Student: The target is protein RnfH from Pseudomonadota: MKIGVVYALPSRQSWLSIDVPEGTTVKEAIQKSGILNQFPEIDLETQKVGIFGKAAALDAVVEEGARIEIYRPITVDPKTVKRRAAPEAPAAGGTES

The starting antibody Fv, with heavy (HC) and light (LC) chains each numbered sequentially, is: VH: QVQLQESGPGLVKPSETLSLTCTVSGFSITSDFWHWVRQAPGKGLEWLGVIESRGGALRNTPFTSRLTISVDTSKNQFSLKLSSVTAADTAVYYCARDGTQYFDHWGQGTLVTVSS VL: EIVLTQSPDFQSVTPKEKVTITCRASQSVFRILHWYQQKPDQSPKLLIKHATQSVSGIPSRFSGSGSGTDFTLTINSLEAEDAATYYCQQGNEGTWTFGQGTKLEIK

This is the structural model for those sequences.
């Protein structure tokens, strides 16, 4: 099933689309997307996520066509955001390094 | 079988708004992400933006001040509005379905000419 | 912005020959690179996805290779119906960009 994972910075945005099995959780989808490699500053322990503009739990099961949004921390200065790793091959999952 | 069909006026005057609609059939618009791409005569392809069924959108940076993408799930349609057009906006406009960072289905395209 | 540069811009080819088209990215796109065929007055058609992956309904004479910044589309034993313009495309950086295109004509 198709799902999207997005993360936006003031000067740049990422919208990654991947196919995942039914029963995939929000956390698993984020990990499989490769977005954590593209934006190593993302910390799912402290940053909130949402689906269709509504807060979502990391262990919630995603529905087909969902767009998972990773929100910036409200106190983070955009100029302090860093990049460390590039995304892996498509559908390779968002395994953190 | 997924089919996409662009519709709208083929002629738009400079400074006015270009408005197109893509009708999706054979697939629910709520199950995927939807793109607009254009091609000026004799030129290459240019991505314009993407939208999901609840209205979340991402637009290509040069177009953020002029481009609106919208969706009507009751009609299984999504739409494009490009304001303040010039002759540089003359192009064939395609709608396309997202296929994990590629475009797996395309509409037939519709030519929009910007001319007085 | 990631710029994709294709080579050559134009090539006149004979049927049954092997044809290669290259696409160079200005920075790594990993394997998130796709190829399309566009015939005159038609919409683009997906040929190869994720650098090397086949697409259902596409003849096996089409293949892709590469990763990172350098990618190649290969047509083994060209057919007359393969006269078209070919585009590479990436979606890695939160925008989707295309190469300038490579036009193939049949001699």
């Amino acid at each position: 099933m198709k799902i999207g994972v997005v993360y936006a910075l003031p000067s740049r945005q990422s919208w990654l689309s991947i196919d995942v099995p039914e029963g995939t959780t929000v956390k698993e989808a984020i990990q499989k997307s490769g977005i954590l490699n593209q934006f190593p500053e993302i910390d799912l322990e402290t940053q909130k996520v949402g689906i269709f503009g509504k807060a979502a739990a990391l262990d919630a099961v995603v529905e087909e066509g969902a767009r998972i949004e990773i929100y910036r921390p409200i106190t983070v200065d955009p100029k302090t955001v860093k990049r460390r790793a590039a995304p892996e091959a498509p559908a390779a999952g968002g395994t953190e390094s | 079988q997924v089919q996409l069909q662009e519709s709208g006026p083929g002629l738009v005057k400079p400074s006015e708004t270009l408005s197109l609609t893509c009708t999706v059939s054979g697939f629910s618009i709520t199950s995927d992400f939807w793109h607009w791409v254009r091609q000026a005569p004799g030129k290459g392809l240019e991505w314009l933006g993407v939208i999901e069924s609840r209205g979340g959108a991402l637009r290509n940076t040069p177009f953020t001040s002029r481009l609106t993408i919208s969706v009507d799930t009751s009609k299984n349609q999504f739409s494009l509005k490009l304001s303040s057009v010039t002759a540089a906006d003359t192009a064939v406009y395609y709608c396309a379905r997202d296929g994990t960072q590629y475009f797996d289905h395309w509409g037939q395209g519709t030519l929009v000419t910007v001319s007085s | 912005e990631i710029v994709l540069t294709q080579s050559p811009d134009f090539q006149s080819v004979t049927p049954k020959e092997k044809v290669t088209i290259t696409c160079r990215a200005s920075q790594s796109v990993f394997r998130i690179l796709h190829w399309y065929q566009q015939k005159p007055d038609q919409s683009p058609k997906l040929l190869i996805k994720h650098a090397t992956q086949s697409v259902s309904g596409i003849p096996s004479r089409f293949s892709g290779s590469g990763s990172g910044t350098d990618f190649t589309l290969t047509i083994n034993s060209l057919e007359a119906e393969d006269a078209a313009t070919y585009y590479c495309q990436q979606g890695n950086e939160g925008t989707w960009t295309f190469g300038q295109g490579t036009k193939l004509e049949i001699k």

Tutor: All structures and effects on binding here are a prediction model's estimates, presumably sensible but not measured.

Student: What does LC Arg31Tyr do?

Tutor: In CDR-L1, this arginine has no lasting contact with the target. The mutation is predicted to be deleterious, so the starting design remains the parent, on which mutations are made. The variant cannot be placed reliably, which the contacts don't explain.

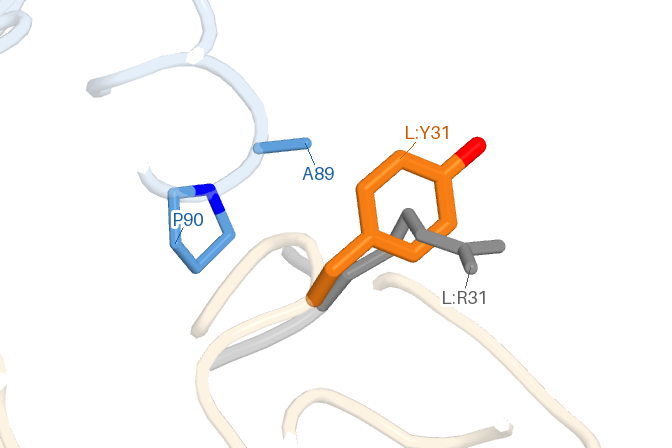
LC Arg31Tyr is overlaid on the parent's pose, with the old side chain gray, the new one orange, and target Ala89 and Pro90 blue. The close-ups each come from a single predicted structure, whose polar contacts are dashed; the text follows the consensus of the predictions, so the two can differ.

Student: And LC Glu93Asp?

Tutor: This CDR-L3 glutamate grazes target Arg12, Gln13 and Gln38. The modelled interface improves, and this design becomes the parent. Aspartate brushes target Gln13, Ser14 and Gln38; perhaps the same charge fits more easily on a shorter side chain.

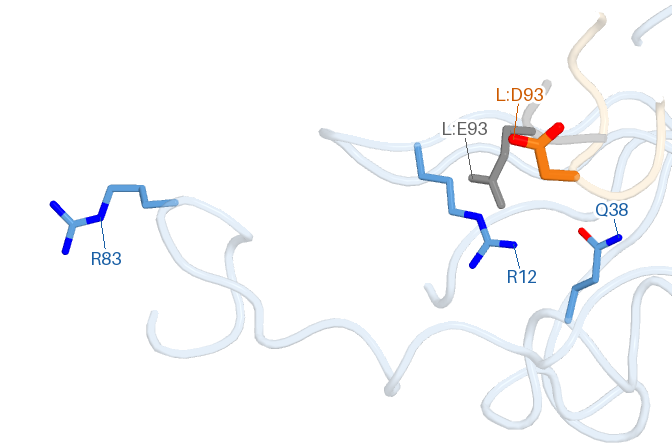
LC Glu93Asp appears with target Arg12, Gln38 and Arg83.

Student: What about HC Thr100Ala?

Tutor: The threonine, in CDR-H3, rests against target Lys2, Ser17 and Ile18. Alanine is predicted to destabilize the complex greatly and is dropped. No dependable binding mode emerges, probably because a lone methyl cannot cover those strand residues.

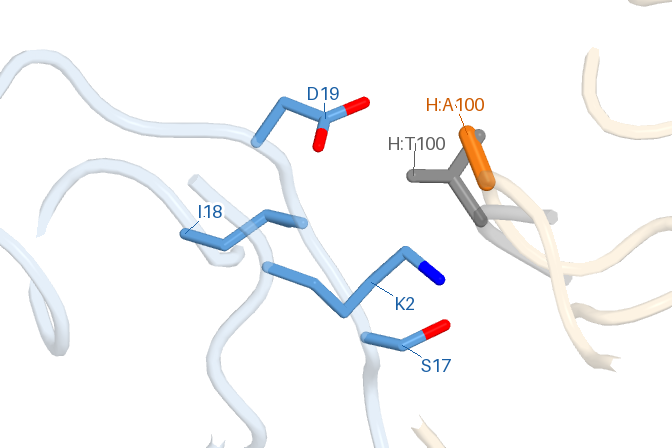
HC Thr100Ala is overlaid on the parent's pose beside target Lys2, Ser17, Ile18 and Asp19.

Student: How does LC Phe30Ala fare?

Tutor: This CDR-L1 phenylalanine has no consistent target partner. Its replacement is predicted to be strongly deleterious, and the parent stays. The variant's placement is uncertain. Contacts offer no explanation, though the ring might support the antibody's own loops.

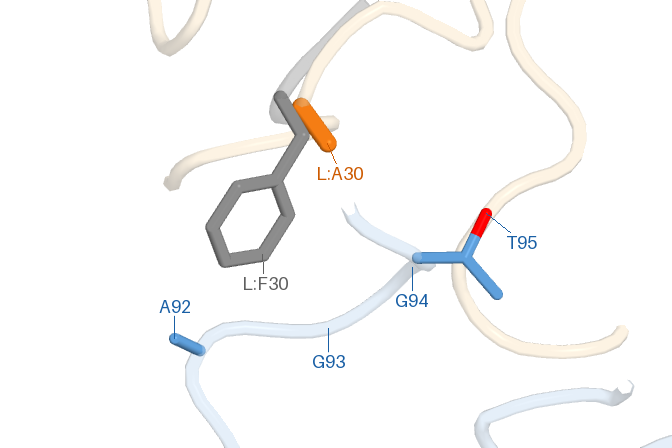
LC Phe30Ala is overlaid on the parent's pose near target Ala92, Gly93, Gly94 and Thr95.

Student: What happens with HC Phe33Pro?

Tutor: This CDR-H1 ring lies across target Lys2, Ile3, Gly4, Trp15, Ser17 and Gly65. The modelled interface deteriorates sharply, so phenylalanine stays. No clear docking remains. Proline likely leaves that broad patch uncovered and may also distort the backbone.

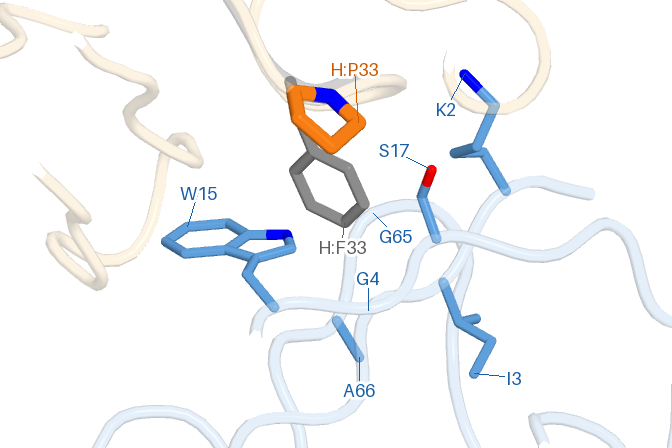
HC Phe33Pro is superimposed on the parent's pose among target residues including Lys2, Gly4, Trp15 and Gly65.

Student: And LC Gly94Asn?

Tutor: Here CDR-L3 forms a backbone-to-backbone hydrogen bond with target Trp15. Asparagine is predicted to be highly deleterious and is not kept. The complex becomes poorly defined; that close backbone approach may need glycine's small size or flexibility.

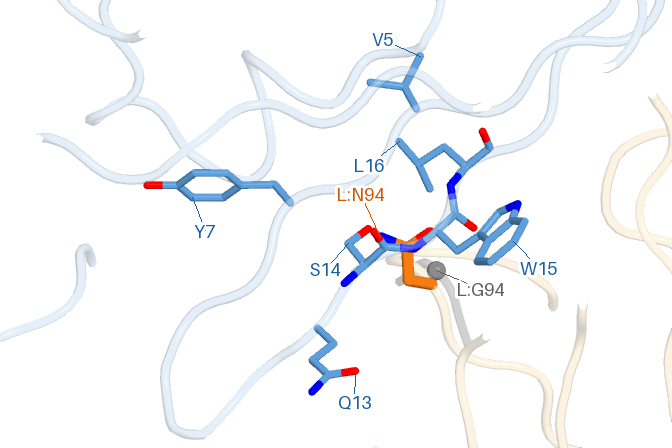
LC Gly94Asn is overlaid on the parent's pose near target residues including Gln13, Ser14 and Trp15.

Student: What does HC Asp98Ile do?

Tutor: This CDR-H3 aspartate makes a salt bridge and a backbone hydrogen bond to target Lys2, and also hydrogen-bonds to target Ser17. Isoleucine is predicted to destabilize the complex severely, so the parent stands. No trustworthy arrangement results, plausibly because a hydrocarbon side chain supplies neither charge nor hydrogen bonds.

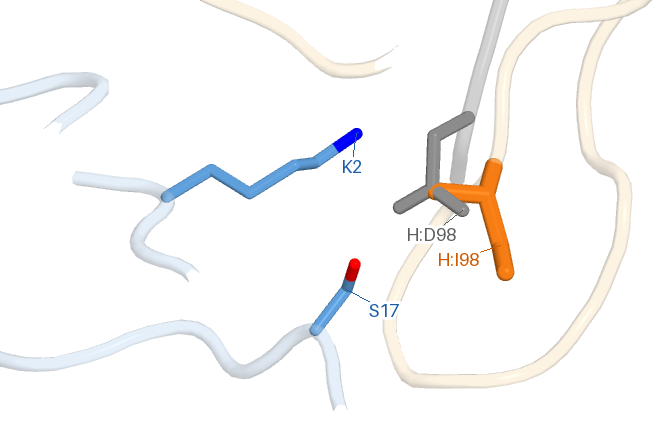
HC Asp98Ile appears with target Lys2 and Ser17.

Student: How about HC Gln101Phe?

Tutor: Also in CDR-H3, the glutamine lies against target Leu16 and hydrogen-bonds to the backbone of target Trp15 and Ser17, with further bonds to that serine. The modelled interface deteriorates greatly, and glutamine stays. The variant has no settled position. A phenyl ring presumably cannot satisfy this strand's polar groups.

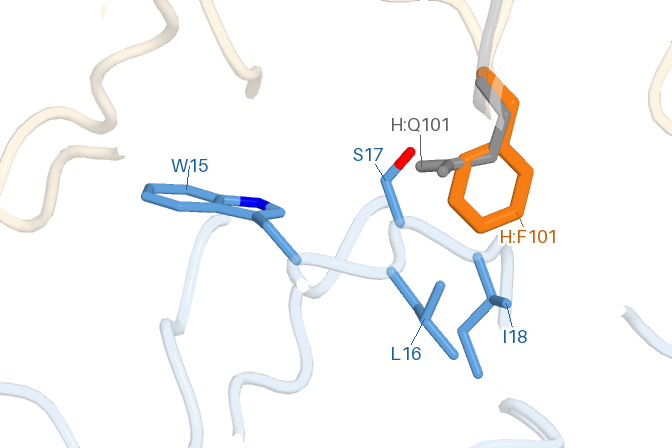
HC Gln101Phe is overlaid on the parent's pose along target Trp15 through Ile18.

Student: And HC Leu58Glu?

Tutor: This CDR-H2 leucine sits against target Gln13 and Trp15. The mutation is predicted to be strongly deleterious and is discarded. Docking becomes uncertain, likely because a charge is costly to bury against tryptophan.

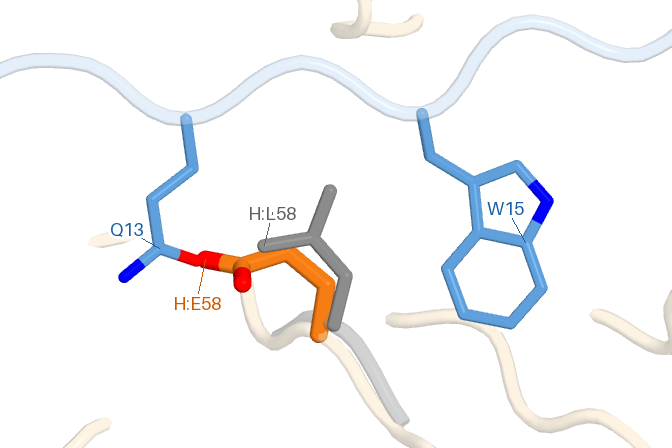
HC Leu58Glu is superimposed on the parent's pose beside target Gln13 and Trp15.

Student: What comes of HC Asp98Glu?

Tutor: The aspartate, again, links target Lys2 and Ser17. Glutamate is predicted to destabilize the complex greatly, leaving the parent unchanged. The variant cannot be positioned with confidence. Since the charge is preserved, side-chain length seems to matter too.

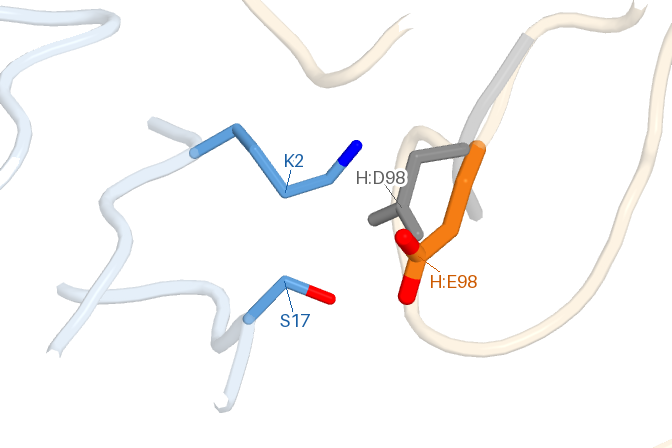
HC Asp98Glu is overlaid on the parent's pose with target Lys2 and Ser17.

Student: What about HC Arg54Lys together with LC Arg31Asn?

Tutor: HC Arg54, in CDR-H2, leans on target Phe52, while LC Arg31 has no regular partner. The modelled interface improves greatly, and both mutations enter the parent. The antibody shifts, with lysine still against Phe52 and asparagine making no persistent contact. Smaller side chains may allow better seating, but the contacts don't show why, and neither mutation can be credited alone.

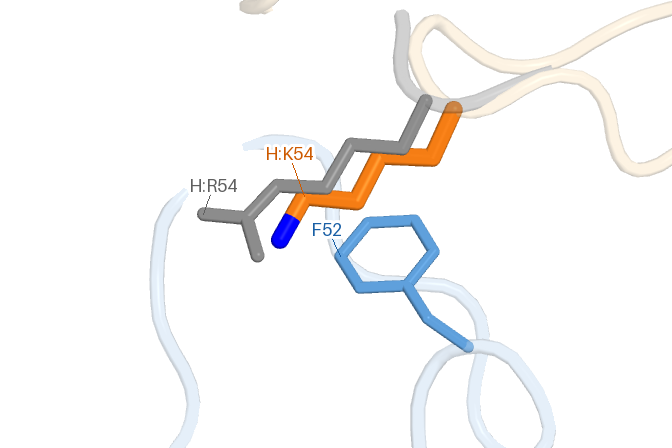
HC Arg54Lys appears with target Phe52.

Student: How does LC Gly91Leu fare?

Tutor: This CDR-L3 glycine only skims target Leu16. Leucine is predicted to be highly deleterious and is rejected. It contacts Leu16 and makes a backbone hydrogen bond to target Gln38, but the antibody moves. HC Ser31 loses its packing and hydrogen bond with target Glu64, and HC Asp98 loses its salt bridge to target Lys2. The added bulk apparently gains local contacts at the expense of others.

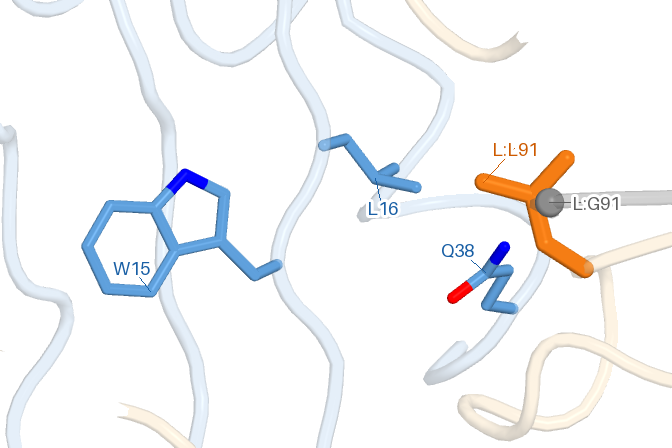
LC Gly91Leu appears with target Trp15, Leu16 and Gln38, with the parent laid onto the new pose.

Student: And LC Gly91Met?

Tutor: The starting point is the same light touch on target Leu16. The modelled interface deteriorates sharply, so glycine remains. No reliable placement emerges, suggesting that there is little room even for a flexible side chain.

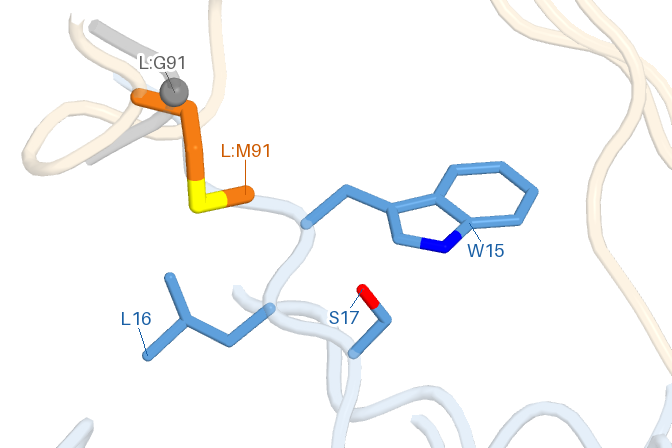
LC Gly91Met is overlaid on the parent's pose near target Trp15, Leu16 and Ser17.

Student: What does HC Leu58Gly do?

Tutor: The leucine covers target Gln13 and Trp15. Glycine is predicted to destabilize the complex severely and is not adopted. The binding mode is unresolved. Together with the glutamate variant, this suggests that the position needs nonpolar bulk, beyond simply lacking a charge.

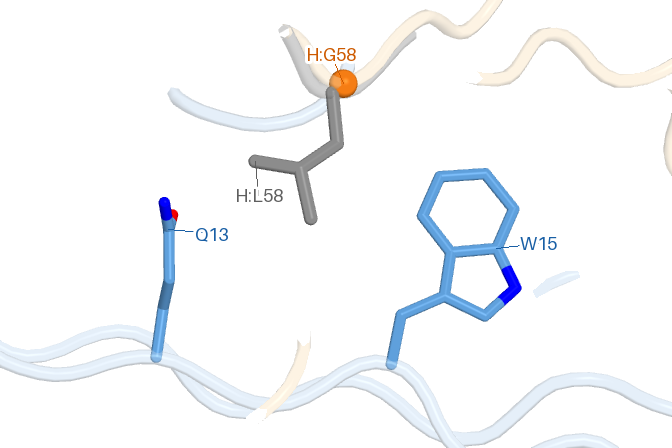
HC Leu58Gly is superimposed on the parent's pose beside target Gln13 and Trp15.

Student: How about LC Asn92Met?

Tutor: This CDR-L3 asparagine hydrogen-bonds through both backbone and side chain to Gln38, in a target helix. The mutation is predicted to be deleterious, and the parent stays. The antibody shifts; methionine keeps the backbone bond and trades the other for packing. Its flexible chain may not pack well enough to repay that loss.

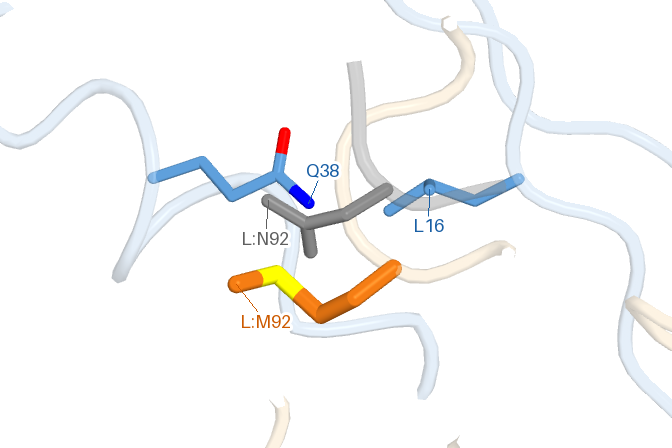
LC Asn92Met appears with target Leu16 and Gln38.

Student: What happens with HC Phe33Leu?

Tutor: The ring spans the target patch around Gly4 and Trp15. With leucine, the modelled interface deteriorates greatly, so phenylalanine is retained. The variant finds no convincing orientation. Hydrophobicity alone seems insufficient without a broad, flat face.

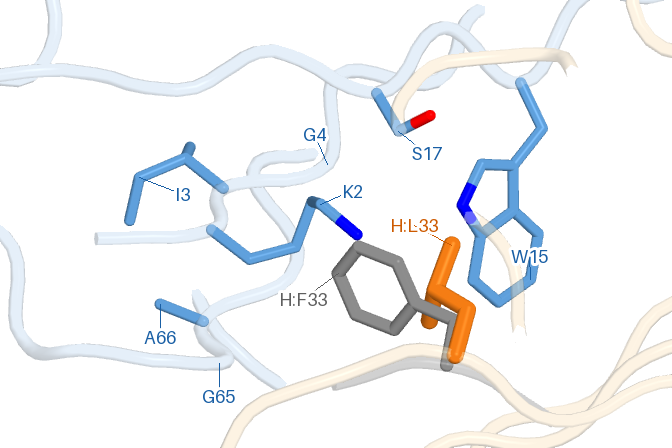
HC Phe33Leu is overlaid on the parent's pose among target residues including Lys2, Gly4, Trp15 and Ser17.

Student: And HC Phe33Met with HC Gln101Asp?

Tutor: The phenylalanine covers that same patch, while the glutamine touches target Leu16 and hydrogen-bonds with target Ser17. The pair is predicted to be strongly deleterious, and neither is kept. The docking is ill-defined. Methionine may lack the shape and aspartate the reach, but their effects cannot be separated.

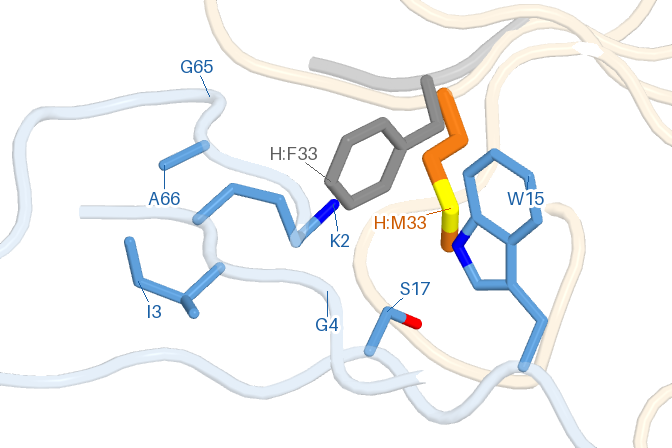
HC Phe33Met is overlaid on the parent's pose among target residues including Gly4, Trp15, Ser17 and Gly65.

Student: What about LC Asn92Tyr?

Tutor: The asparagine holds target Gln38 by backbone and side-chain hydrogen bonds. Tyrosine is predicted to stabilize the complex and is carried forward. It keeps the backbone bond and rests against Gln38, while the antibody shifts and HC Gln101 loses the bond from its own backbone to target Ser17. Methionine makes the same kinds of contact with Gln38, so those alone don't explain the difference; a rigid ring may fit better.

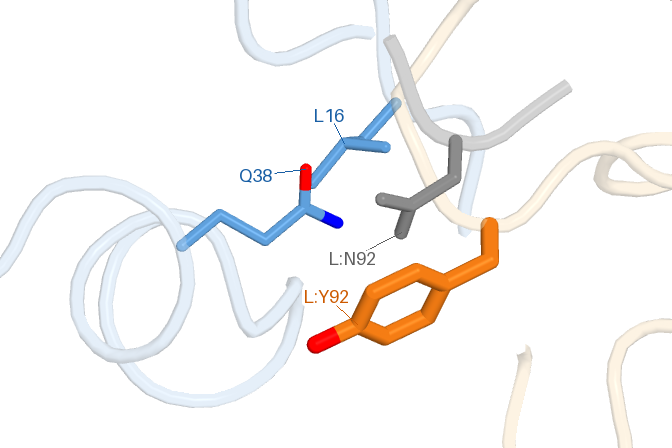
LC Asn92Tyr appears with target Leu16 and Gln38.

Student: Which design comes out best overall?

Tutor: The one combining HC Arg54Lys with LC Arg31Asn, Asn92Tyr and Glu93Asp. Its modelled interface improves greatly over the start and is predicted with confidence. Its sequence is: VH: QVQLQESGPGLVKPSETLSLTCTVSGFSITSDFWHWVRQAPGKGLEWLGVIESKGGALRNTPFTSRLTISVDTSKNQFSLKLSSVTAADTAVYYCARDGTQYFDHWGQGTLVTVSS VL: EIVLTQSPDFQSVTPKEKVTITCRASQSVFNILHWYQQKPDQSPKLLIKHATQSVSGIPSRFSGSGSGTDFTLTINSLEAEDAATYYCQQGYDGTWTFGQGTKLEIK

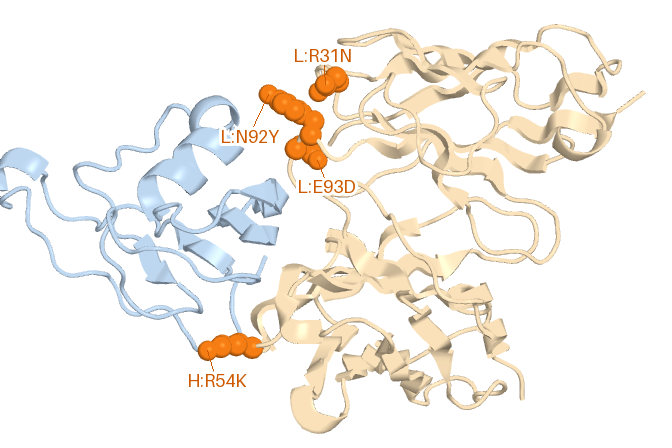
The whole final complex shows the target in pale blue and the antibody in pale orange, with side chains that differ from the start as orange spheres.

Student: So what does this target want from a binder?

Tutor: The predictions favor nonpolar cover around target Trp15, supplied by HC Phe33, Val50 and Leu58 and LC Trp96. HC position 33 appears to need an aromatic ring, and HC position 58 a substantial hydrophobic side chain.

They also favor closely fitted polar partners along the target's strands. HC Asp32 and Asp98 pair with target Lys2, and HC Glu52 with target Arg67. HC Thr100 rests on target Lys2, Ser17 and Ile18, while HC Gln101 hydrogen-bonds to target Trp15 and Ser17. LC Asp93 and Gly94 add backbone bonds to target Ser14 and Trp15, respectively. Around this core, LC Tyr92 meets target Gln38, HC Ser31 meets target Glu64, and HC Lys54, favored jointly with LC Asn31, meets target Phe52.

The predictions argue against enlarging LC Gly91 or Gly94, lengthening HC Asp98, trimming HC Thr100, charging HC Leu58, or making HC Asp98 or Gln101 nonpolar. They also favor keeping LC Phe30 and avoiding tyrosine at LC position 31, so a residue without steady target contacts is not necessarily free to change.